Interviewer: The target is a SET domain-containing protein from Spirurina: MFVVNDREVREDHKTRALQTLPAFFEIKASKIPKAGLGVFAKIDIPVGLVFGPYQGILLCDSKKADQHGYSWEIRIAGKPSQFVDGSDPRYSNWMRYINSSRFEKEQNLIAFQYNGSVYYRVFRPISEGIELLVWYGNKYGESLGVLCASQRTKRPSIPIEKNPFIF

The starting nanobody, numbered sequentially along its chain, is: EVQLAESGGGLVEPGGSLRLSCAASGRTSGINFMGWGRQAPGKQRELVATILNDGSAGYVDSVKGRFTISRDNAKNTVYLQMNSLKPEDTAVYYCNAVSFLDENYVSKSWGQGTQVTVSS

Co-folded model of the target and the binder:
């Protein structure tokens, strides 16, 4: 089993997203300028761990989902796209605090879809004290038209995994 | 508690190879992953390689393609094959083991280390 579980949410739902944070992470000021809070490793984190699902409010309106930078598009064959919006910490989990990477070298998590939900996978070892940073792939290049870090706030389609627990 | 015993360090010339071993004993059934870190003189300990119970391995960029981590679950032993060694690989290498008892608790152990020296 390589999926890290969320902590149990107690009576006070106002802090739901914070309450779900596993013990081996901490939330503090991000090292990315103007990014607010970020998630940092309190222990060494191995390649192959999976976090998820990313929790939030499901939206069908891309314009609403794009306003806050906390949304992932969920693609379902034969259906219009949905979006999972983690902007409200009362209805989201700790993964909302994981910031997007600005460039490939700092990225340590890859986002992917499985069974209608969004998950993050560790693809580089994360030493104690290092910030968790996610994007949809580990490459930049002409094939996808991925731009510089300043444009990573957009929500591109993320890959769908058939079996995300086999690496 | 998990006890870790490293071996295989030594002195080697640049371009050479070494194979480190780390045997785990004690409460090994709860280990989720094992790995290797290293600490060069005057520097902080850094993670080098990790391996999960299913054999999924990962490396820091500076050793990728040169080092290979592997495990023998029957012997509770993890190995680090170090090829094309460079002087900057000189460090004490430490084995570690991590157990996620659940999302509320984590246990980690480090070995005492084995010295690797790469010089002419």
């Amino acid at each position: 089993m390589f999926v890290v579980n969320d902590r149990e949410v107690r009576e006070d739902h106002k802090t739901r997203a914070l309450q779900t944070l596993p013990a081996f992470f901490e939330i503090k000021a991000s090292k990315i300028p103007k990014a607010g809070l970020g998630v940092f490793a309190k222990i060494d984190i191995p390649v192959g761990l999976v976090f998820g699902p990313y929790q939030g409010i499901l939206l069908c309106d891309s314009k609403k989902a794009d306003q806050h930078g906390y949304s992932w598009e969920i693609r379902i064959a034969g259906k219009p796209s949905q979006f999972v919006d983690g902007s409200d910490p009362r209805y989201s989990n700790w993964m909302r605090y994981i910031n997007s990477s600005r460039f490939e070298k700092e990225q340590n998590l890859i986002a992917f879809q499985y069974n209608g939900s969004v998950y993050y996978r560790v693809f580089r070892p994360i030493s104690e004290g290092i910030e968790l940073l996610v994007w949809y792939g580990n490459k930049y290049g002409e094939s996808l038209g991925v731009l510089c870090a300043s444009q990573r706030t957009k929500r591109p389609s993320i890959p769908i995994e058939k079996n995300p627990f086999i690496f | 508690e998990v006890q870790l015993a490293e071996s295989g360090g030594g002195l080697v010339e640049p371009g050479g190879s070494l194979r480190l071993s780390c045997a785990a004993s004690g409460r090994t059934s709860g280990i989720n992953f094992m790995g290797w870190g290293r600490q060069a003189p005057g520097k902080q300990r850094e993670l080098v390689a990790t391996i999960l119970n299913d054999g999924s391995a990962g490396y820091v960029d500076s050793v990728k393609g040169r080092f290979t981590i592997s495990r023998d679950n029957a012997k509770n032993t993890v190995y680090l094959q170090m090829n094309s060694l460079k002087p900057e690989d000189t460090a004490v290498y430490y084995c570690n083991a991590v157990s996620f008892l659940d999302e509320n608790y984590v246990s980690k152990s480090w070995g005492q280390g084995t010295q690797v020296t790469v010089s002419s």

Designer: All structures and binding outcomes here are computed, not measured.

Interviewer: Does the nanobody mutation G58->E, in CDR2, strengthen binding?

Designer: No, predicted binding gets far weaker. G58 grazes target V47 and P125, and with glutamate no reliable pose emerges. There may be little room for a long, charged side chain.

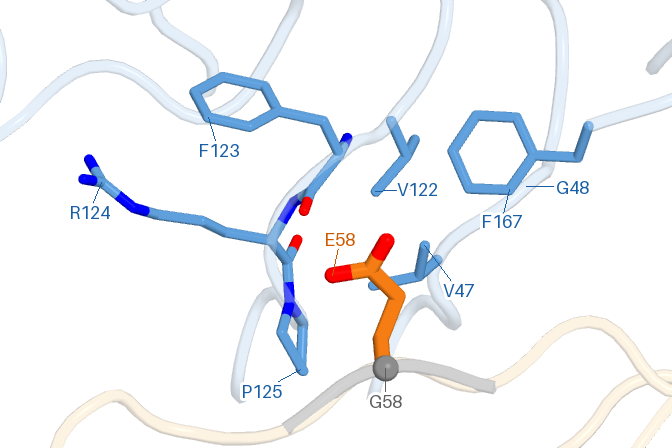
G58->E on the earlier pose near target V47 and P125, with old side chain gray, new orange and target blue. The close-ups each come from a single predicted structure, whose polar contacts are dashed; a bond that most other predictions lack is treated as absent in the text.

Interviewer: Is binding lower or higher after A57->W, next door?

Designer: Lower, as modelled. Alanine only brushes target V47, and tryptophan leaves the placement uncertain, perhaps because its bulk fits poorly.

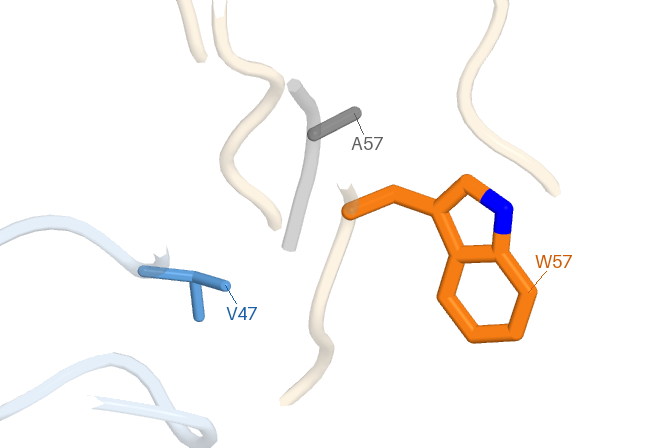
A57->W beside target V47.

Interviewer: Does L52->Y, also in CDR2, make the nanobody stick better?

Designer: No, predicted binding is much worse. Leucine rests against target P46 and G48, while tyrosine gives no dependable pose. This surface seems to suit a smaller, nonpolar side chain.

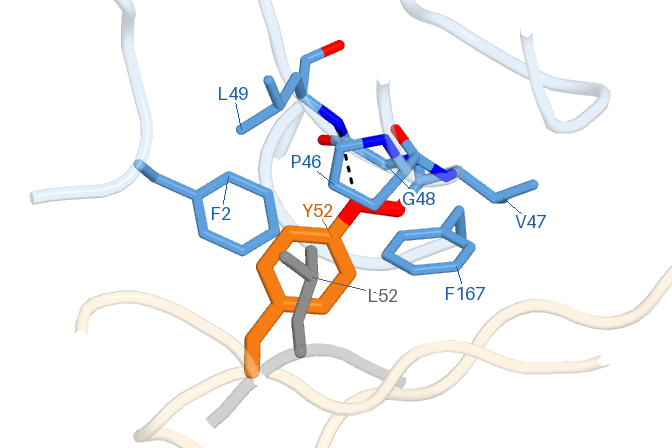
L52->Y near target P46, G48 and L49.

Interviewer: Do L52->E and Y59->S in CDR2, with D102->N in CDR3, do anything to binding?

Designer: Yes, they weaken it sharply in the prediction, leaving no clear pose. L52 had close packing, whereas Y59 only skimmed target P125 and D102 target F24. This step cannot apportion the blame.

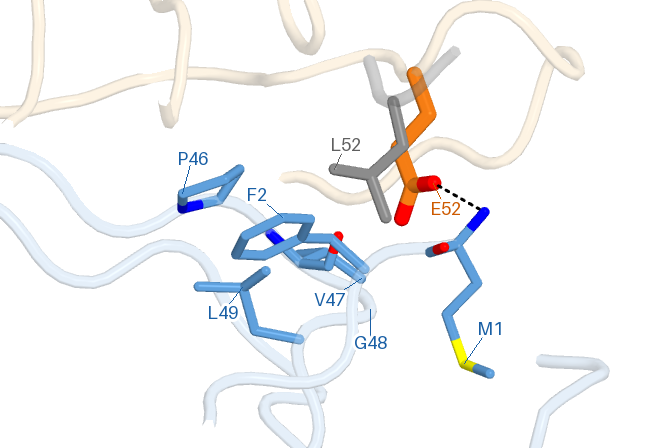
L52->E in the triple mutant, near target F2, P46 and G48.

Interviewer: Does L52->E alone hurt binding?

Designer: Yes, predicted binding suffers badly, again without a trustworthy pose. This mutation suffices for a large loss, probably because charge is costly against target P46 and G48.

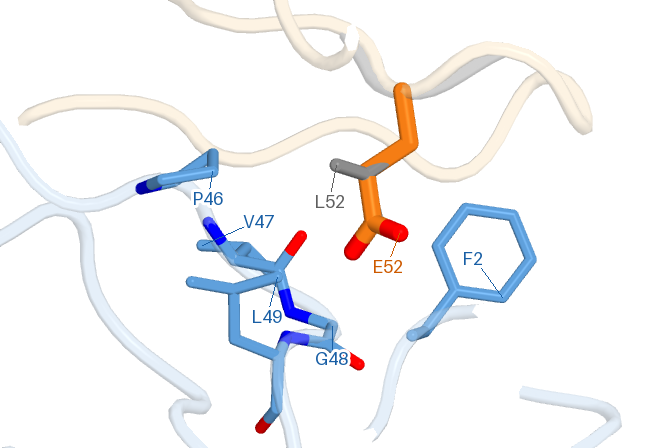
L52->E on the earlier pose, near target P46 and G48.

Interviewer: Do S56->A in CDR2, plus N104->Y and K108->F in CDR3, strengthen binding?

Designer: No, computed binding is far weaker. S56 had no steady partner, but N104 hydrogen-bonded to target R7, and K108 lay against target I43 and formed a salt bridge with target E128. Losing those polar links may be why the pose becomes uncertain.

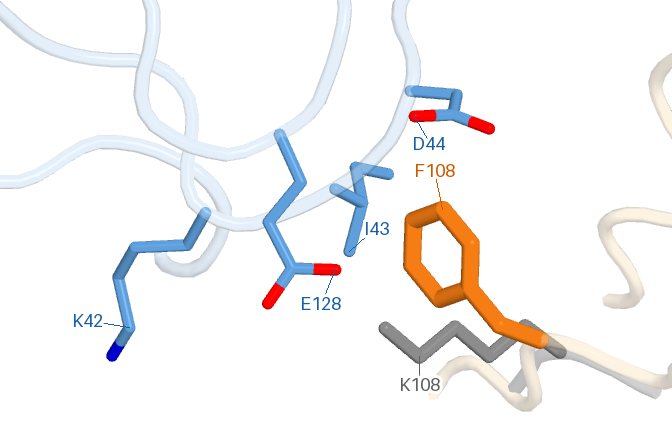
K108->F on the earlier pose, near target I43 and E128.

Interviewer: Is binding lower or higher after F33->L in CDR1?

Designer: Much lower, by prediction. The ring lies against target D44 and P46. Leucine yields no reliable pose, although it is also hydrophobic.

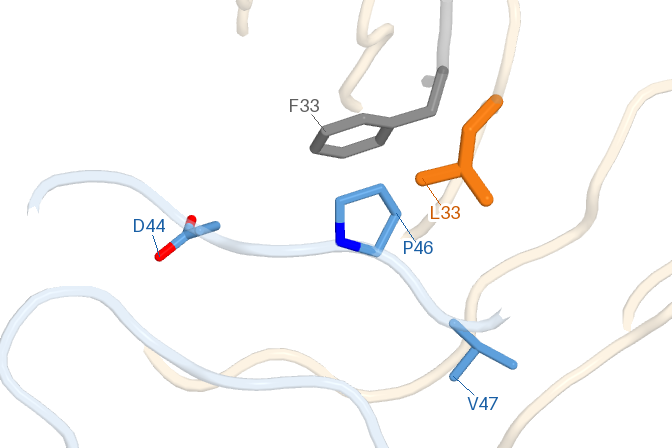
F33->L near target D44 and P46.

Interviewer: Does Y59->A in CDR2 make it stick better?

Designer: Yes, predicted binding improves, so this replaces the starting design as the template for further mutations. Both side chains only graze target P125, while F33 loses its packing with target D44, and F100 with target I43. The contacts don't explain the gain.

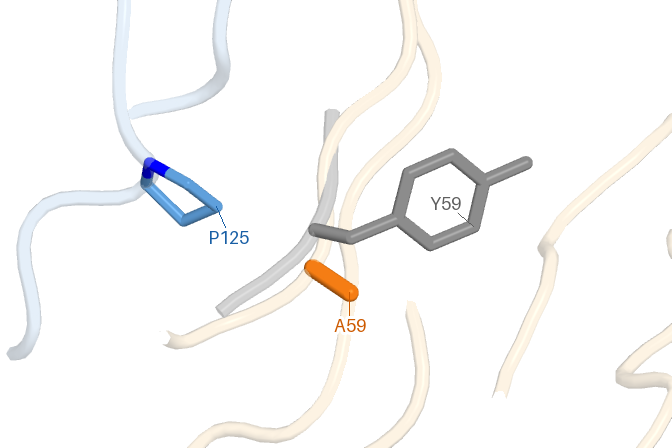
Y59->A beside target P125.

Interviewer: Do T50->G, A57->V and G58->E, all in CDR2, affect binding at all?

Designer: Yes, modelled binding falls steeply, with no clear pose. T50 sat against target P46 and hydrogen-bonded to the backbone of target V47; the other two made glancing contacts. Losing threonine may matter, but G58->E was already damaging alone.

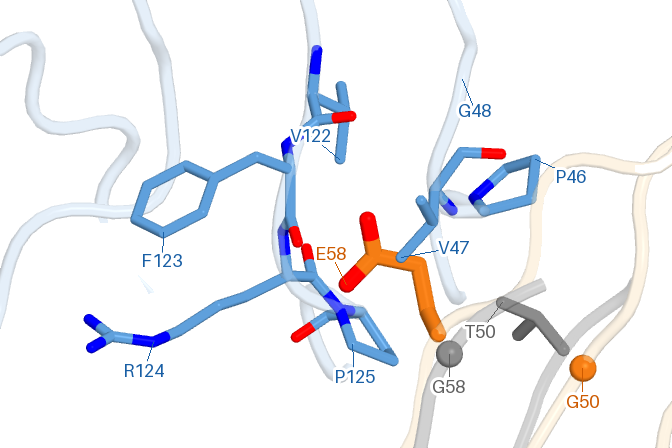
T50->G and G58->E on the earlier pose, near target P46, V47 and P125.

Interviewer: Does D102->S in CDR3 hurt binding?

Designer: No, predicted binding is essentially unchanged. Neither residue contacts the target steadily, so the charge appears dispensable. The template keeps D102.

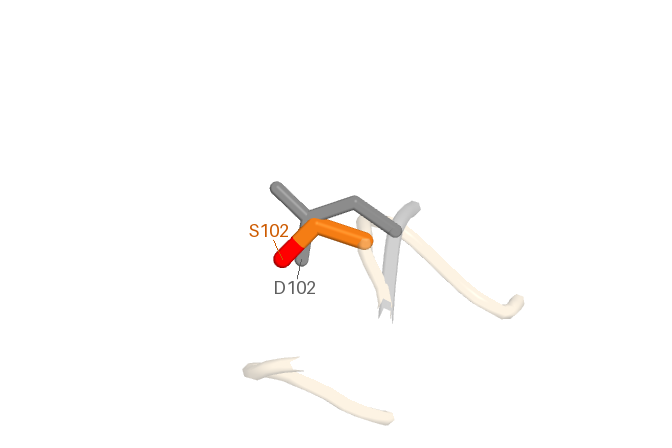
D102->S, with no target residue close enough to draw.

Interviewer: Does S56->N in CDR2 strengthen binding?

Designer: No, computed binding stays about the same. In this template serine brushes target V47, G48 and F167. Asparagine settles against that glycine without evident benefit, and is not kept at this step.

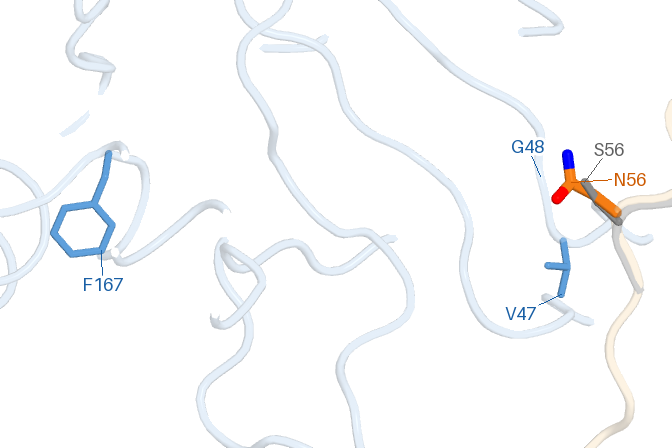
S56->N near target V47, G48 and F167.

Interviewer: Is binding lower or higher after F33->A in CDR1?

Designer: Far lower in the prediction. The ring that covered target P46 is gone, and no dependable pose remains. This template seems to rely on it.

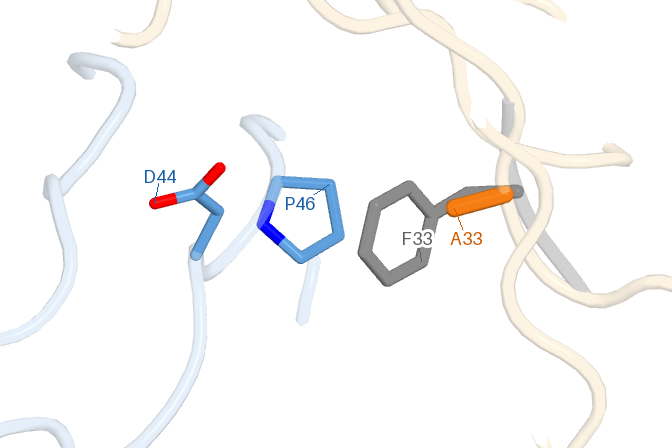
F33->A on the earlier pose, near target D44 and P46.

Interviewer: Does combining F33->A and S56->N with Y105->E in CDR3 make it stick better?

Designer: Yes, predicted binding improves, and all three enter the template. A33 still meets target P46, N56 lies against target G48 and F167, and F100 regains target I43. Y105 grazed target A23, while E105 has no steady partner. Alone, F33->A was harmful and S56->N neutral, so the effects apparently depend on one another. Nothing isolates Y105->E.

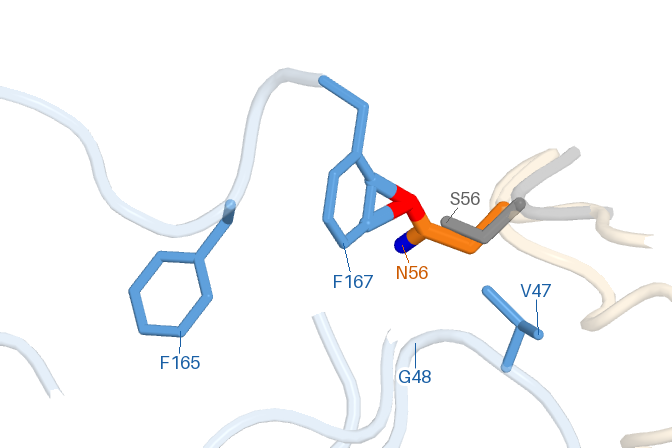
S56->N in the triple mutant, near target G48 and F167.

Interviewer: Does N104->T in CDR3 do anything to binding?

Designer: Yes, it weakens modelled binding. Threonine touches target R7 but loses asparagine's hydrogen bond to it, perhaps through shorter reach.

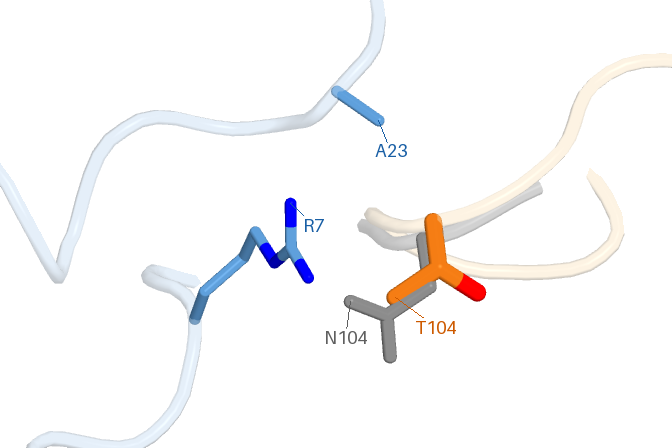
N104->T near target R7 and A23.

Interviewer: Does N104->D hurt binding?

Designer: Yes, predicted binding drops greatly, even though a salt bridge to target R7 replaces the hydrogen bond. The contacts alone don't explain this. Possibly the charge costs too much to desolvate, or sits poorly between the nanobody's E103 and E105.

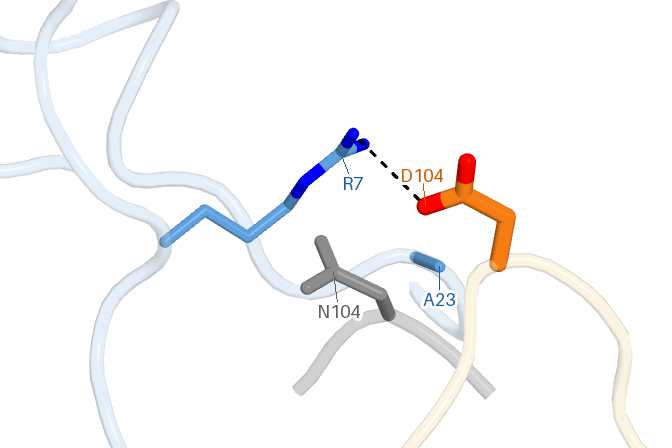
N104->D near target R7 and A23.

Interviewer: Does F100->L in CDR3 strengthen binding?

Designer: No, computed binding gets far weaker. Phenylalanine spans target F2, F24, I43, P46 and L49, while leucine gives no reliable pose. It probably cannot cover so broad a hydrophobic patch.

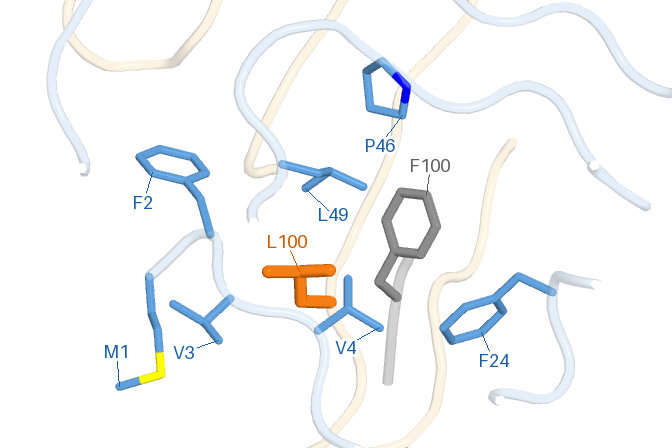
F100->L near target F2, F24, P46 and L49.

Interviewer: Is binding lower or higher after N53->T in CDR2?

Designer: Higher, as predicted, and T53 joins the template. Asparagine had no steady contact. Threonine only brushes target F2, but the nanobody's D54 now rests against that ring too. The branched side chain may help by shaping the loop.

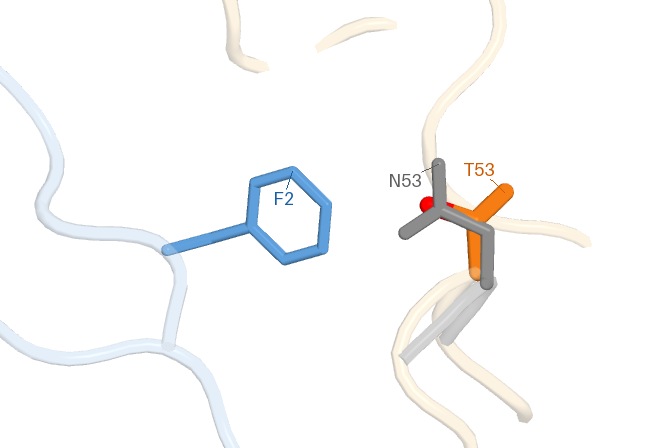
N53->T beside target F2.

Interviewer: Does F100->N in CDR3 make it stick better?

Designer: No, predicted binding is much worse. The ring nestles among target F24, I43, I45, P46 and L49, and asparagine leaves the pose unresolved. Since leucine also fails, size and shape seem to matter alongside hydrophobicity.

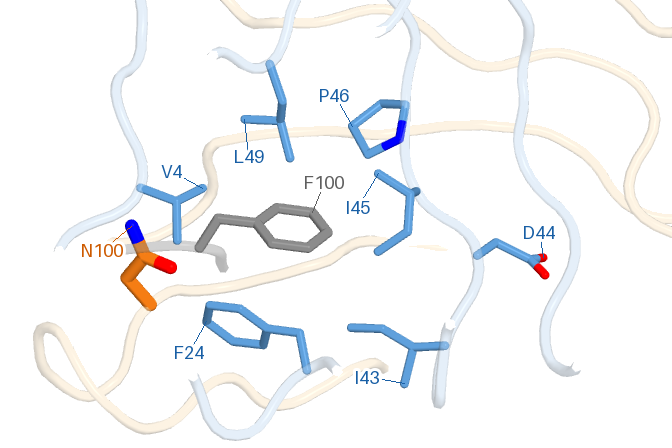
F100->N on the earlier pose, near target F24, I43 and L49.

Interviewer: Which design comes out best?

Designer: The one carrying F33->A, N53->T, S56->N, Y59->A and Y105->E. It is predicted to bind far better than the start, with a confidently modelled interface: EVQLAESGGGLVEPGGSLRLSCAASGRTSGINAMGWGRQAPGKQRELVATILTDGNAGAVDSVKGRFTISRDNAKNTVYLQMNSLKPEDTAVYYCNAVSFLDENEVSKSWGQGTQVTVSS

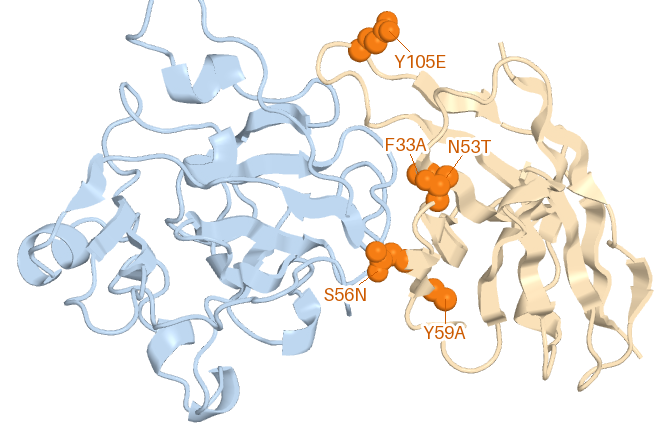
The final complex, with target pale blue, nanobody pale orange and mutated side chains as orange spheres.

Interviewer: What does this target want from a binder?

Designer: The predictions favor a hydrophobic center: an aromatic ring at nanobody position 100 over target F24, I43, I45, P46 and L49, with V106 alongside, and leucine at 52 against target F2, P46, G48 and L49. Around it, they favor neutral asparagine at 104 for target R7, threonine at 53 near target F2, and small residues at 57 to 59.

The final model also has hydrogen bonds from the nanobody's T50, D54 and E103 to the target backbone at V47, M1 and A23, respectively. Framework L47 lies against target D44, P125 and S127, and K108 against target I43. None of these five nanobody positions is tested alone.

The predictions argue against glutamate or tyrosine at 52, tryptophan at 57, glutamate at 58, smaller residues at 100, and threonine or aspartate at 104. They support giving up the ring at 33 only where alanine comes together with N56 and E105.